An isoleucine sits on a loop of our target, between an arginine and a glycine, and three side chains of the starting binder gather around it. The target is a DUF1488 family protein from Burkholderiaceae, possibly just one domain, and the binder is a 94-residue minibinder. All the structures and binding effects you will meet here are computed, and none is measured.

Here is the target: MSYEQTPGTLPIEISHDVRFTLTIDGVEQRFVISREALEDHFGYEVGRIGAAVEAFGRGKVRIFEVAVRKPNIGETDSIVITTFDF

And here is the starting binder: MKRELRIENLRLIIYPDENTATLYDEVTGEKIEFEPGDKVVVLLEDGGIVYIELDEDFNIYMSVKRIEEPDFYEPVLVKDSEGFKAAIKEYALQ

Here is the predicted structure of the unmutated complex.
Amino acid sequence: MSYEQTPGTLPIEISHDVRFTLTIDGVEQRFVISREALEDHFGYEVGRIGAAVEAFGRGKVRIFEVAVRKPNIGETDSIVITTFDF
Amino acid sequence: MKRELRIENLRLIIYPDENTATLYDEVTGEKIEFEPGDKVVVLLEDGGIVYIELDEDFNIYMSVKRIEEPDFYEPVLVKDSEGFKAAIKEYALQ
Repeated sequence: MSYEQTPGTLPIEISHDVRFTLTIDGVEQRFVISREALEDHFGYEVGRIGAAVEAFGRGKVRIFEVAVRKPNIGETDSIVITTFDF
Repeated sequence: MKRELRIENLRLIIYPDENTATLYDEVTGEKIEFEPGDKVVVLLEDGGIVYIELDEDFNIYMSVKRIEEPDFYEPVLVKDSEGFKAAIKEYALQ
């Protein structure tokens, strides 16, 4: 299995969640990782602008590994990654 | 007027006379409505972090920092993508 952050895209924090896009074996898939997952696993610092993106950056390798194992790659518009996916 | 800011694949499109702003991802086709008071934070490939905010008059303010630095620089008003690039360059020289 081959995967990467989809070329030309960037992770975006909106409303404390982080949105990102991976290309997985040639299939483009959008994801959203919840604030709770970032808080529970990657050191999200409440009250700082950009805290979710910082936590995402710390955990990016593990977040991608979890994301590519989610069911229904290629079947939905966006896949949510929660604290229970770790 | 339409006003537009571009960051890589992202277009922030603002119609002040209609009180609308949309963040559009040109690669994925995703569209997100963006309102005054909302903050958008983008993680750049080099590890830099850009924050973008609209005020009540739909003026665009932006700032930057490096990942794990404690504070953003003071937000500055930008009019378009050239203003954005100039602000980034100025911060890098400080």

That isoleucine is the target's Ile49, and the binder meets it with Lys39, Tyr51 and Phe72. Just beyond it, a target helix presents Val53 and Glu54. Alongside, the binder's fifth strand, through Val41 and Leu43, pairs with the backbone of target Glu13 and Pro11. Target Leu10, Ile12 and Ile14 offer hydrophobic surface, while Arg19 and Arg30 form salt bridges with binder Glu30.

Each candidate carries one mutation in the best design so far, which I call the parent. We begin with leucine 44 to phenylalanine, on the binder's fifth strand, where the leucine only grazes target Leu10. Predicted binding strength seems higher than for the starting design, so this becomes the parent. The ring packs against that Leu10, probably because it spans a gap that leucine leaves open. Binder Val42 also reaches target Ile12, and binder Glu45 gains a hydrogen bond to target Gln5.

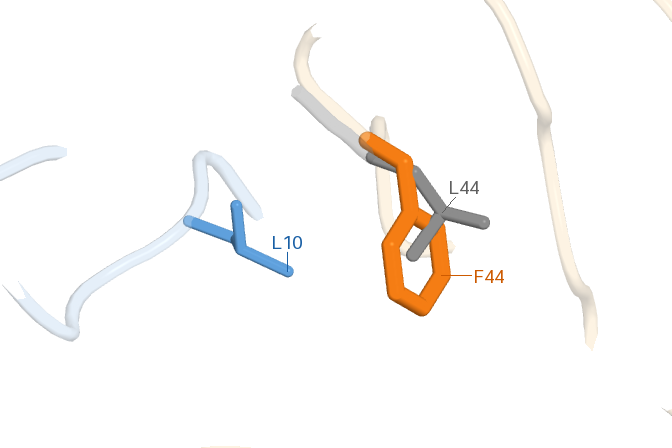
Leucine 44 to phenylalanine beside target Leu10, with the old side chain gray, the new one orange and the target's residues blue. Dashes in these pictures mark polar contacts in a single prediction; only those that persist from model to model count as bonds in the text.

Next is isoleucine 49 to arginine. This is the binder's own Ile49, on its sixth strand, resting against target Val53. What the mutation does to predicted binding is weaken it, and we keep the parent. Arginine touches Val53 and Glu54 but forms no salt bridge, and binder Ile67 loses Glu54. A charge is probably a poor trade for a compact hydrophobic group here.

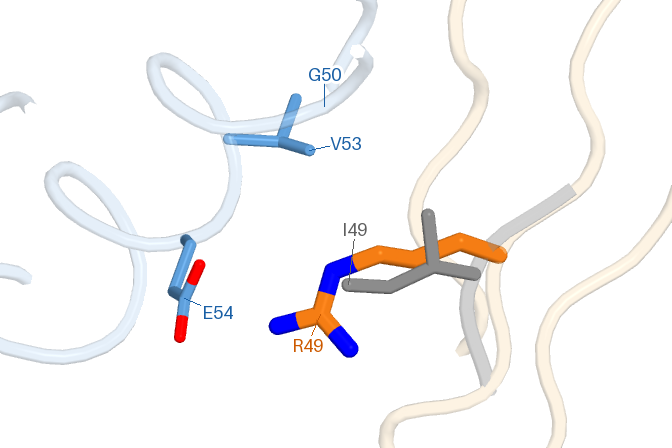
Isoleucine 49 to arginine, with target Gly50, Val53 and Glu54.

Back on the fifth strand, we try valine 42 to isoleucine. The valine lies against target Leu10 and Ile12. On this prediction, the mutation would make binding stronger, and we carry it forward along with Phe44. The partners stay the same, so the extra carbon plausibly fills the space more snugly while keeping the branched shape that suits a strand.

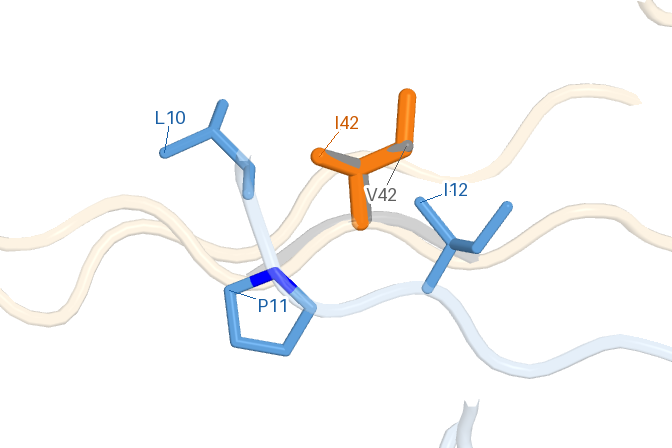
Valine 42 to isoleucine, with target Leu10, Pro11 and Ile12.

Now consider isoleucine 67 to methionine, in a binder loop that leans on target Glu54. Adding it should make binding no different, so the parent stays. Methionine keeps Glu54 and extends to Gly57, but that extra reach along the helix appears to be worth little.

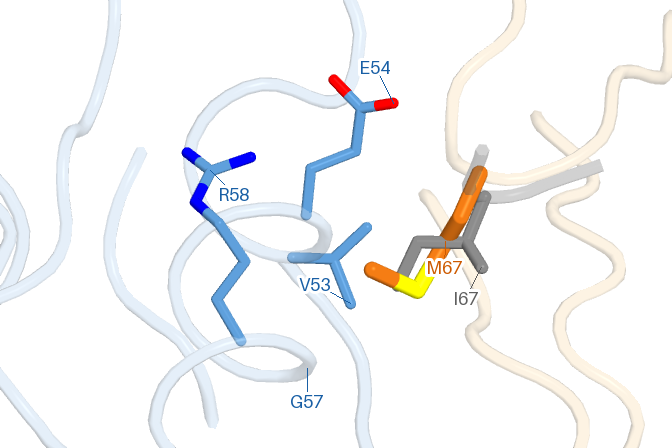
Isoleucine 67 to methionine, with target Val53, Glu54, Gly57 and Arg58.

In another binder loop we have asparagine 9 to arginine, where the asparagine nestles against target Gly8 and Thr9. Computed affinity drops sharply relative to the parent. Arginine hydrogen-bonds to the backbone of Gly8 and touches target Leu10, yet binder Glu8, Val27 and Thr28 each lose a contact. The long side chain may unsettle the fit of this whole corner.

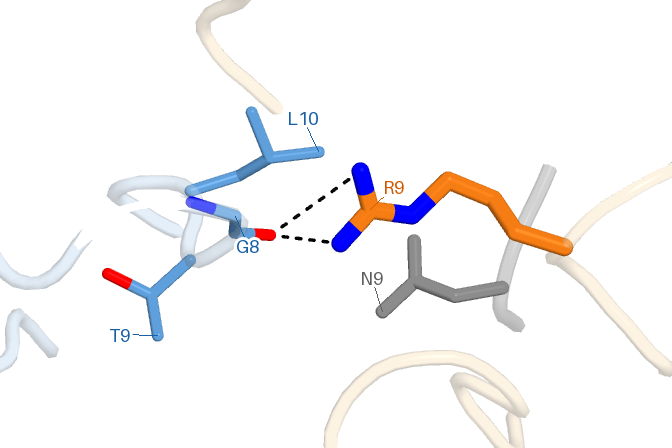
Asparagine 9 to arginine near target Gly8, Thr9 and Leu10, with the old binder superimposed on the new pose.

We return to the binder loop that touches target Glu54 with isoleucine 67 to valine. Predicted binding strength seems level with the parent, which we retain. Valine makes no lasting contact with the target. Since both a longer and a shorter side chain are tolerated, this position probably contributes little.

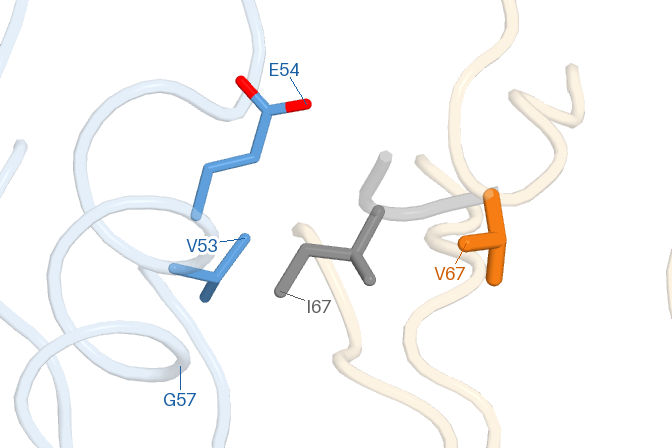
Isoleucine 67 to valine, with target Val53, Glu54 and Gly57.

On the binder's fourth strand comes isoleucine 32 to valine, at a residue touching target Ile14 and Arg19. In the model, this leaves binding about as it is, and the parent stands. Valine holds on to Ile14 and lets go of Arg19, which suggests that the latter contact is dispensable.

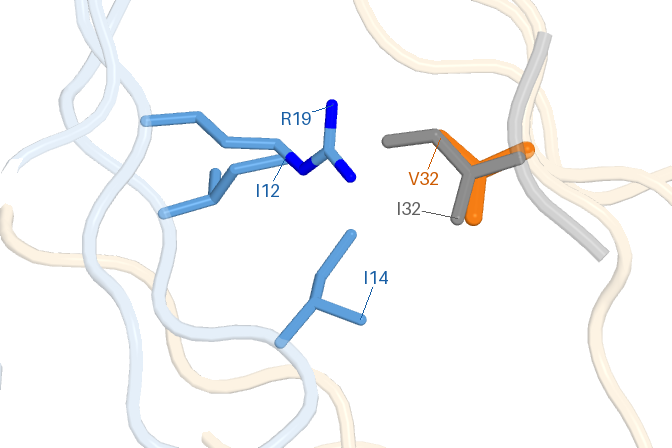
Isoleucine 32 to valine, with target Ile12, Ile14 and Arg19.

Take phenylalanine 72 to alanine, where a ring on a binder loop covers target Ile49. On this prediction, the mutation would make binding weaker, so we set it aside. Alanine has no stable contact with the target, and binder Pro70 loses its backbone hydrogen bond to target Arg48. The ring may both bury Ile49 and steady its own loop.

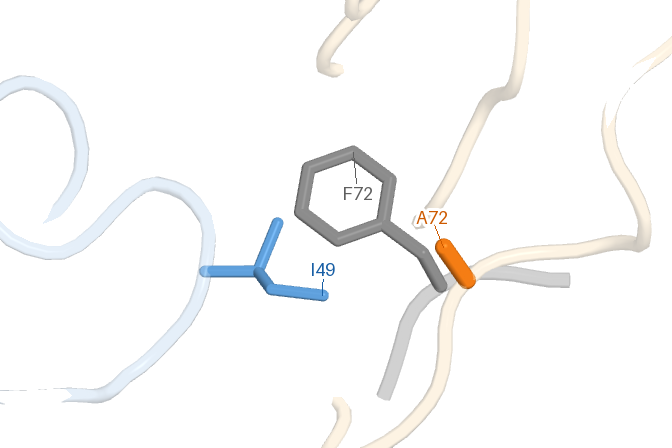
Phenylalanine 72 to alanine, with target Ile49.

At the same spot over target Ile49, we try phenylalanine 72 to leucine. This should make binding much weaker, and Phe72 stays. Leucine still reaches target Ile49, but binder Lys39 no longer does, and binder Val41 loses target Gly50. Both substitutions suggest that the broad, flat ring matters, although the contacts do not clearly explain why leucine fares worse than alanine.

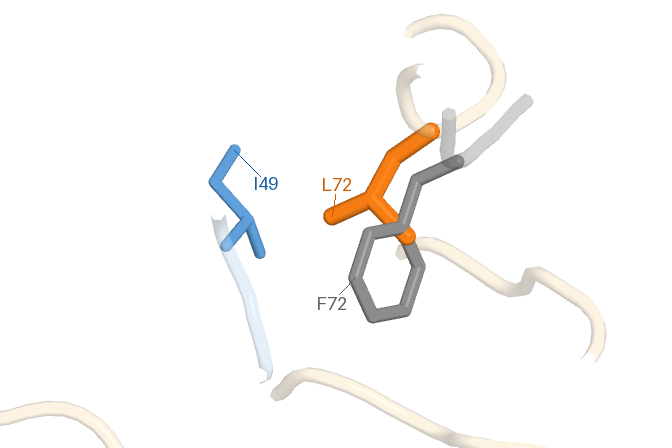
Phenylalanine 72 to leucine, with target Ile49.

On the binder's seventh strand we have lysine 65 to histidine. The lysine forms a salt bridge with target Glu54 while sitting near the like charge of target Arg48. Modelled affinity falls far below the parent's, and we discard the candidate. Histidine settles against target Ile49, binder Lys39 loses that residue, and the salt bridge is gone. New backbone hydrogen bonds from binder Glu68 and Glu69 apparently cannot compensate. Histidine is probably too short and too seldom charged to serve Glu54.

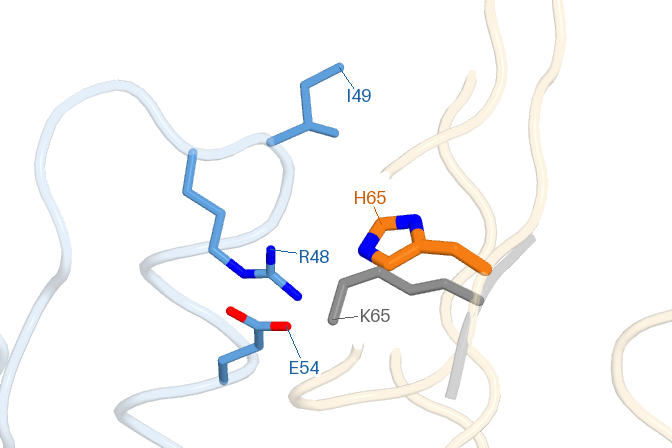
Lysine 65 to histidine, with target Arg48, Ile49 and Glu54.

Nearby is glutamate 69 to leucine, at a binder loop residue that just brushes target Arg48 and Glu54. Predicted binding strength seems much the same as for the parent, which is unchanged. Leucine finds no consistent partner on the target, so its hydrophobic surface likely has nothing to bury.

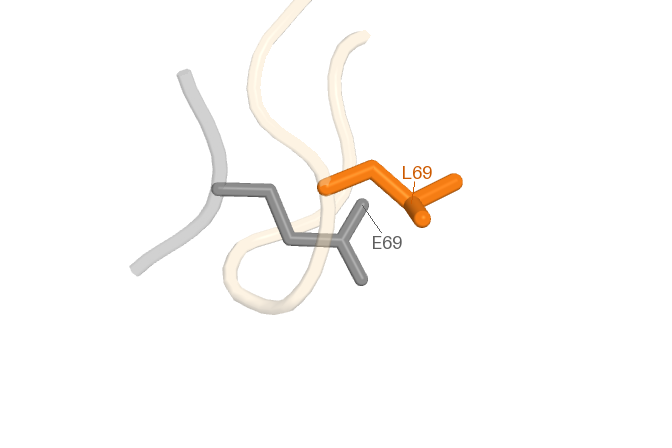
Glutamate 69 to leucine, with no target residue near enough to be drawn.

Then we have lysine 65 to arginine, again at the binder residue that pairs with target Glu54 beside Arg48. The predicted effect is to strengthen binding, and this becomes the parent, with Ile42 and Phe44 retained. Both the salt bridge and the nearby like charge remain. Arginine keeps the reach and charge that histidine lacks, and its guanidinium group may engage the carboxylate better than lysine does. Farther away, binder Glu8 shifts onto target Thr9 and Ile12 and hydrogen-bonds to the backbone of target Leu10, so the gain may not be purely local.

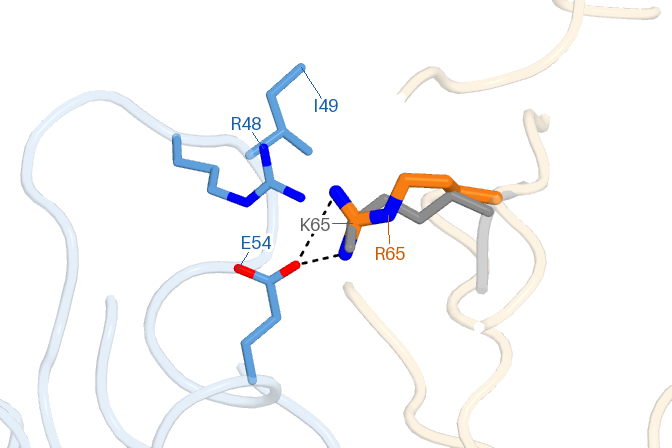
Lysine 65 to arginine, with target Arg48, Ile49 and Glu54.

Now for isoleucine 32 to leucine. In the current parent, this binder residue only skims target Ile14 and Arg19. On this prediction, binding would be no different, so we keep the isoleucine. Leucine touches the same pair just as lightly, which, together with the valine result, suggests a forgiving position.

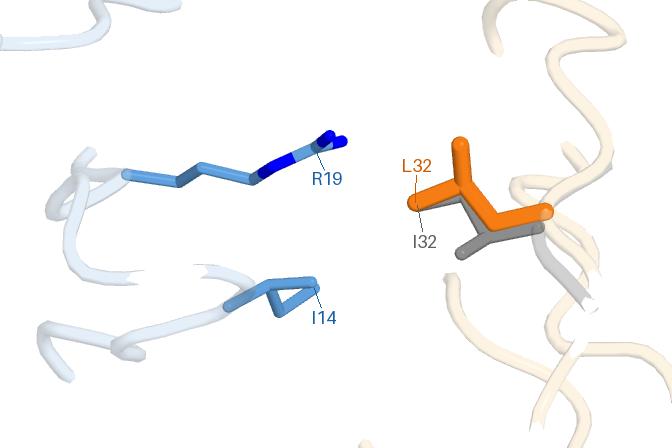
Isoleucine 32 to leucine, with target Ile14 and Arg19.

We move to proline 70 to lysine, at a binder loop residue that has no persistent target contact in this parent. The mutation should make binding weaker, and we leave it behind. Position 70 regains a backbone hydrogen bond to target Arg48, but binder Glu8 loses its new contacts. Perhaps proline's stiffness helps the loop, or another positive charge is unwelcome near Arg48.

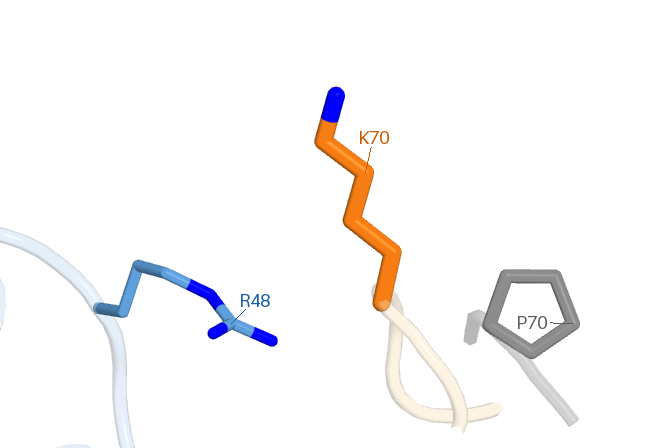
Proline 70 to lysine, with target Arg48.

On the binder's second strand comes leucine 10 to tyrosine, where the leucine lies against target Ile12 and Ile14. Computed affinity decreases, so the parent holds. Tyrosine keeps Ile12 and hydrogen-bonds to the backbone of the target's Leu10, a bond that binder Glu8 gives up. It also loses Ile14, so a compact aliphatic group probably fits between the two isoleucines better.

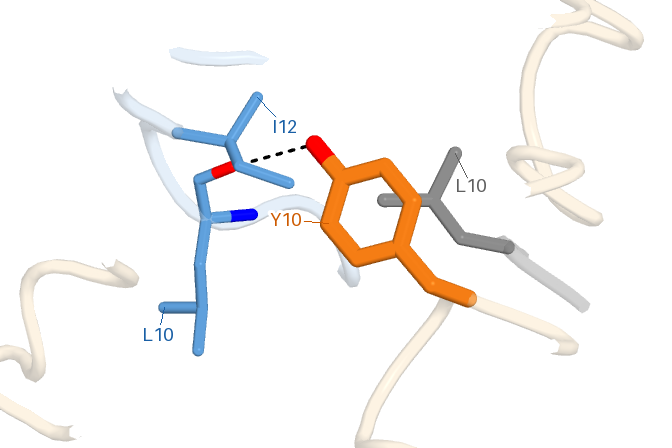
Leucine 10 to tyrosine near target Leu10 and Ile12, with the old binder superimposed on the new pose.

Consider aspartate 38 to glutamate, in a binder loop where the aspartate makes no sustained contact with the target. Predicted binding strength seems lower than for the parent, and we keep Asp38. Glutamate just grazes target Ser15, and binder Glu8 again slips from its arrangement. The contacts offer no clear reason why so mild a change should do this.

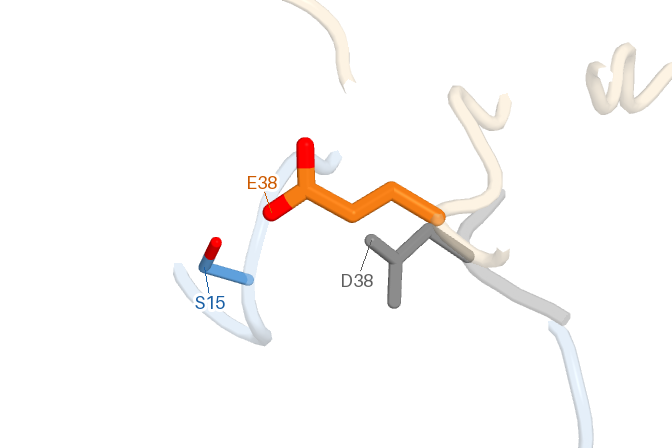
Aspartate 38 to glutamate, with target Ser15.

The best design overall therefore carries leucine 44 to phenylalanine, valine 42 to isoleucine and lysine 65 to arginine. It is predicted to bind far better than the starting design, and its interface is modelled with confidence.

Here is its sequence: MKRELRIENLRLIIYPDENTATLYDEVTGEKIEFEPGDKVVILFEDGGIVYIELDEDFNIYMSVRRIEEPDFYEPVLVKDSEGFKAAIKEYALQ

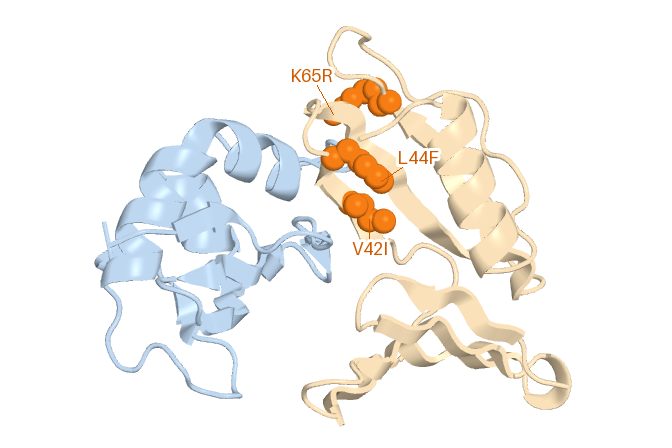
The whole final complex, with the target pale blue, the binder pale orange and the side chains that differ from the start as orange spheres.

So what does this target want? The predictions favor a binder strand that pairs with target Pro11 and Glu13 and carries well-fitted hydrophobic side chains, with Ile42 and Phe44 against target Leu10. They favor leucine at binder position 10 for target Ile12 and Ile14, isoleucine at binder position 49 for target Val53, and an aromatic ring at binder position 72 over target Ile49. Target Glu54 is best served by a long, positive side chain at binder position 65, preferably arginine. The final model also sets binder Asp25 and Glu30 against the target's Arg19, with Asp25 reaching Arg30 too, though no candidate tests those salt bridges.

Binder positions 32, 67 and 69 tolerate the substitutions tried, with no predicted gain. The predictions argue against arginine at binder positions 9 and 49, tyrosine at 10, histidine at 65 and a smaller side chain at 72. They also favor keeping binder Asp38 and Pro70, even though neither holds a steady contact with the target in the final design.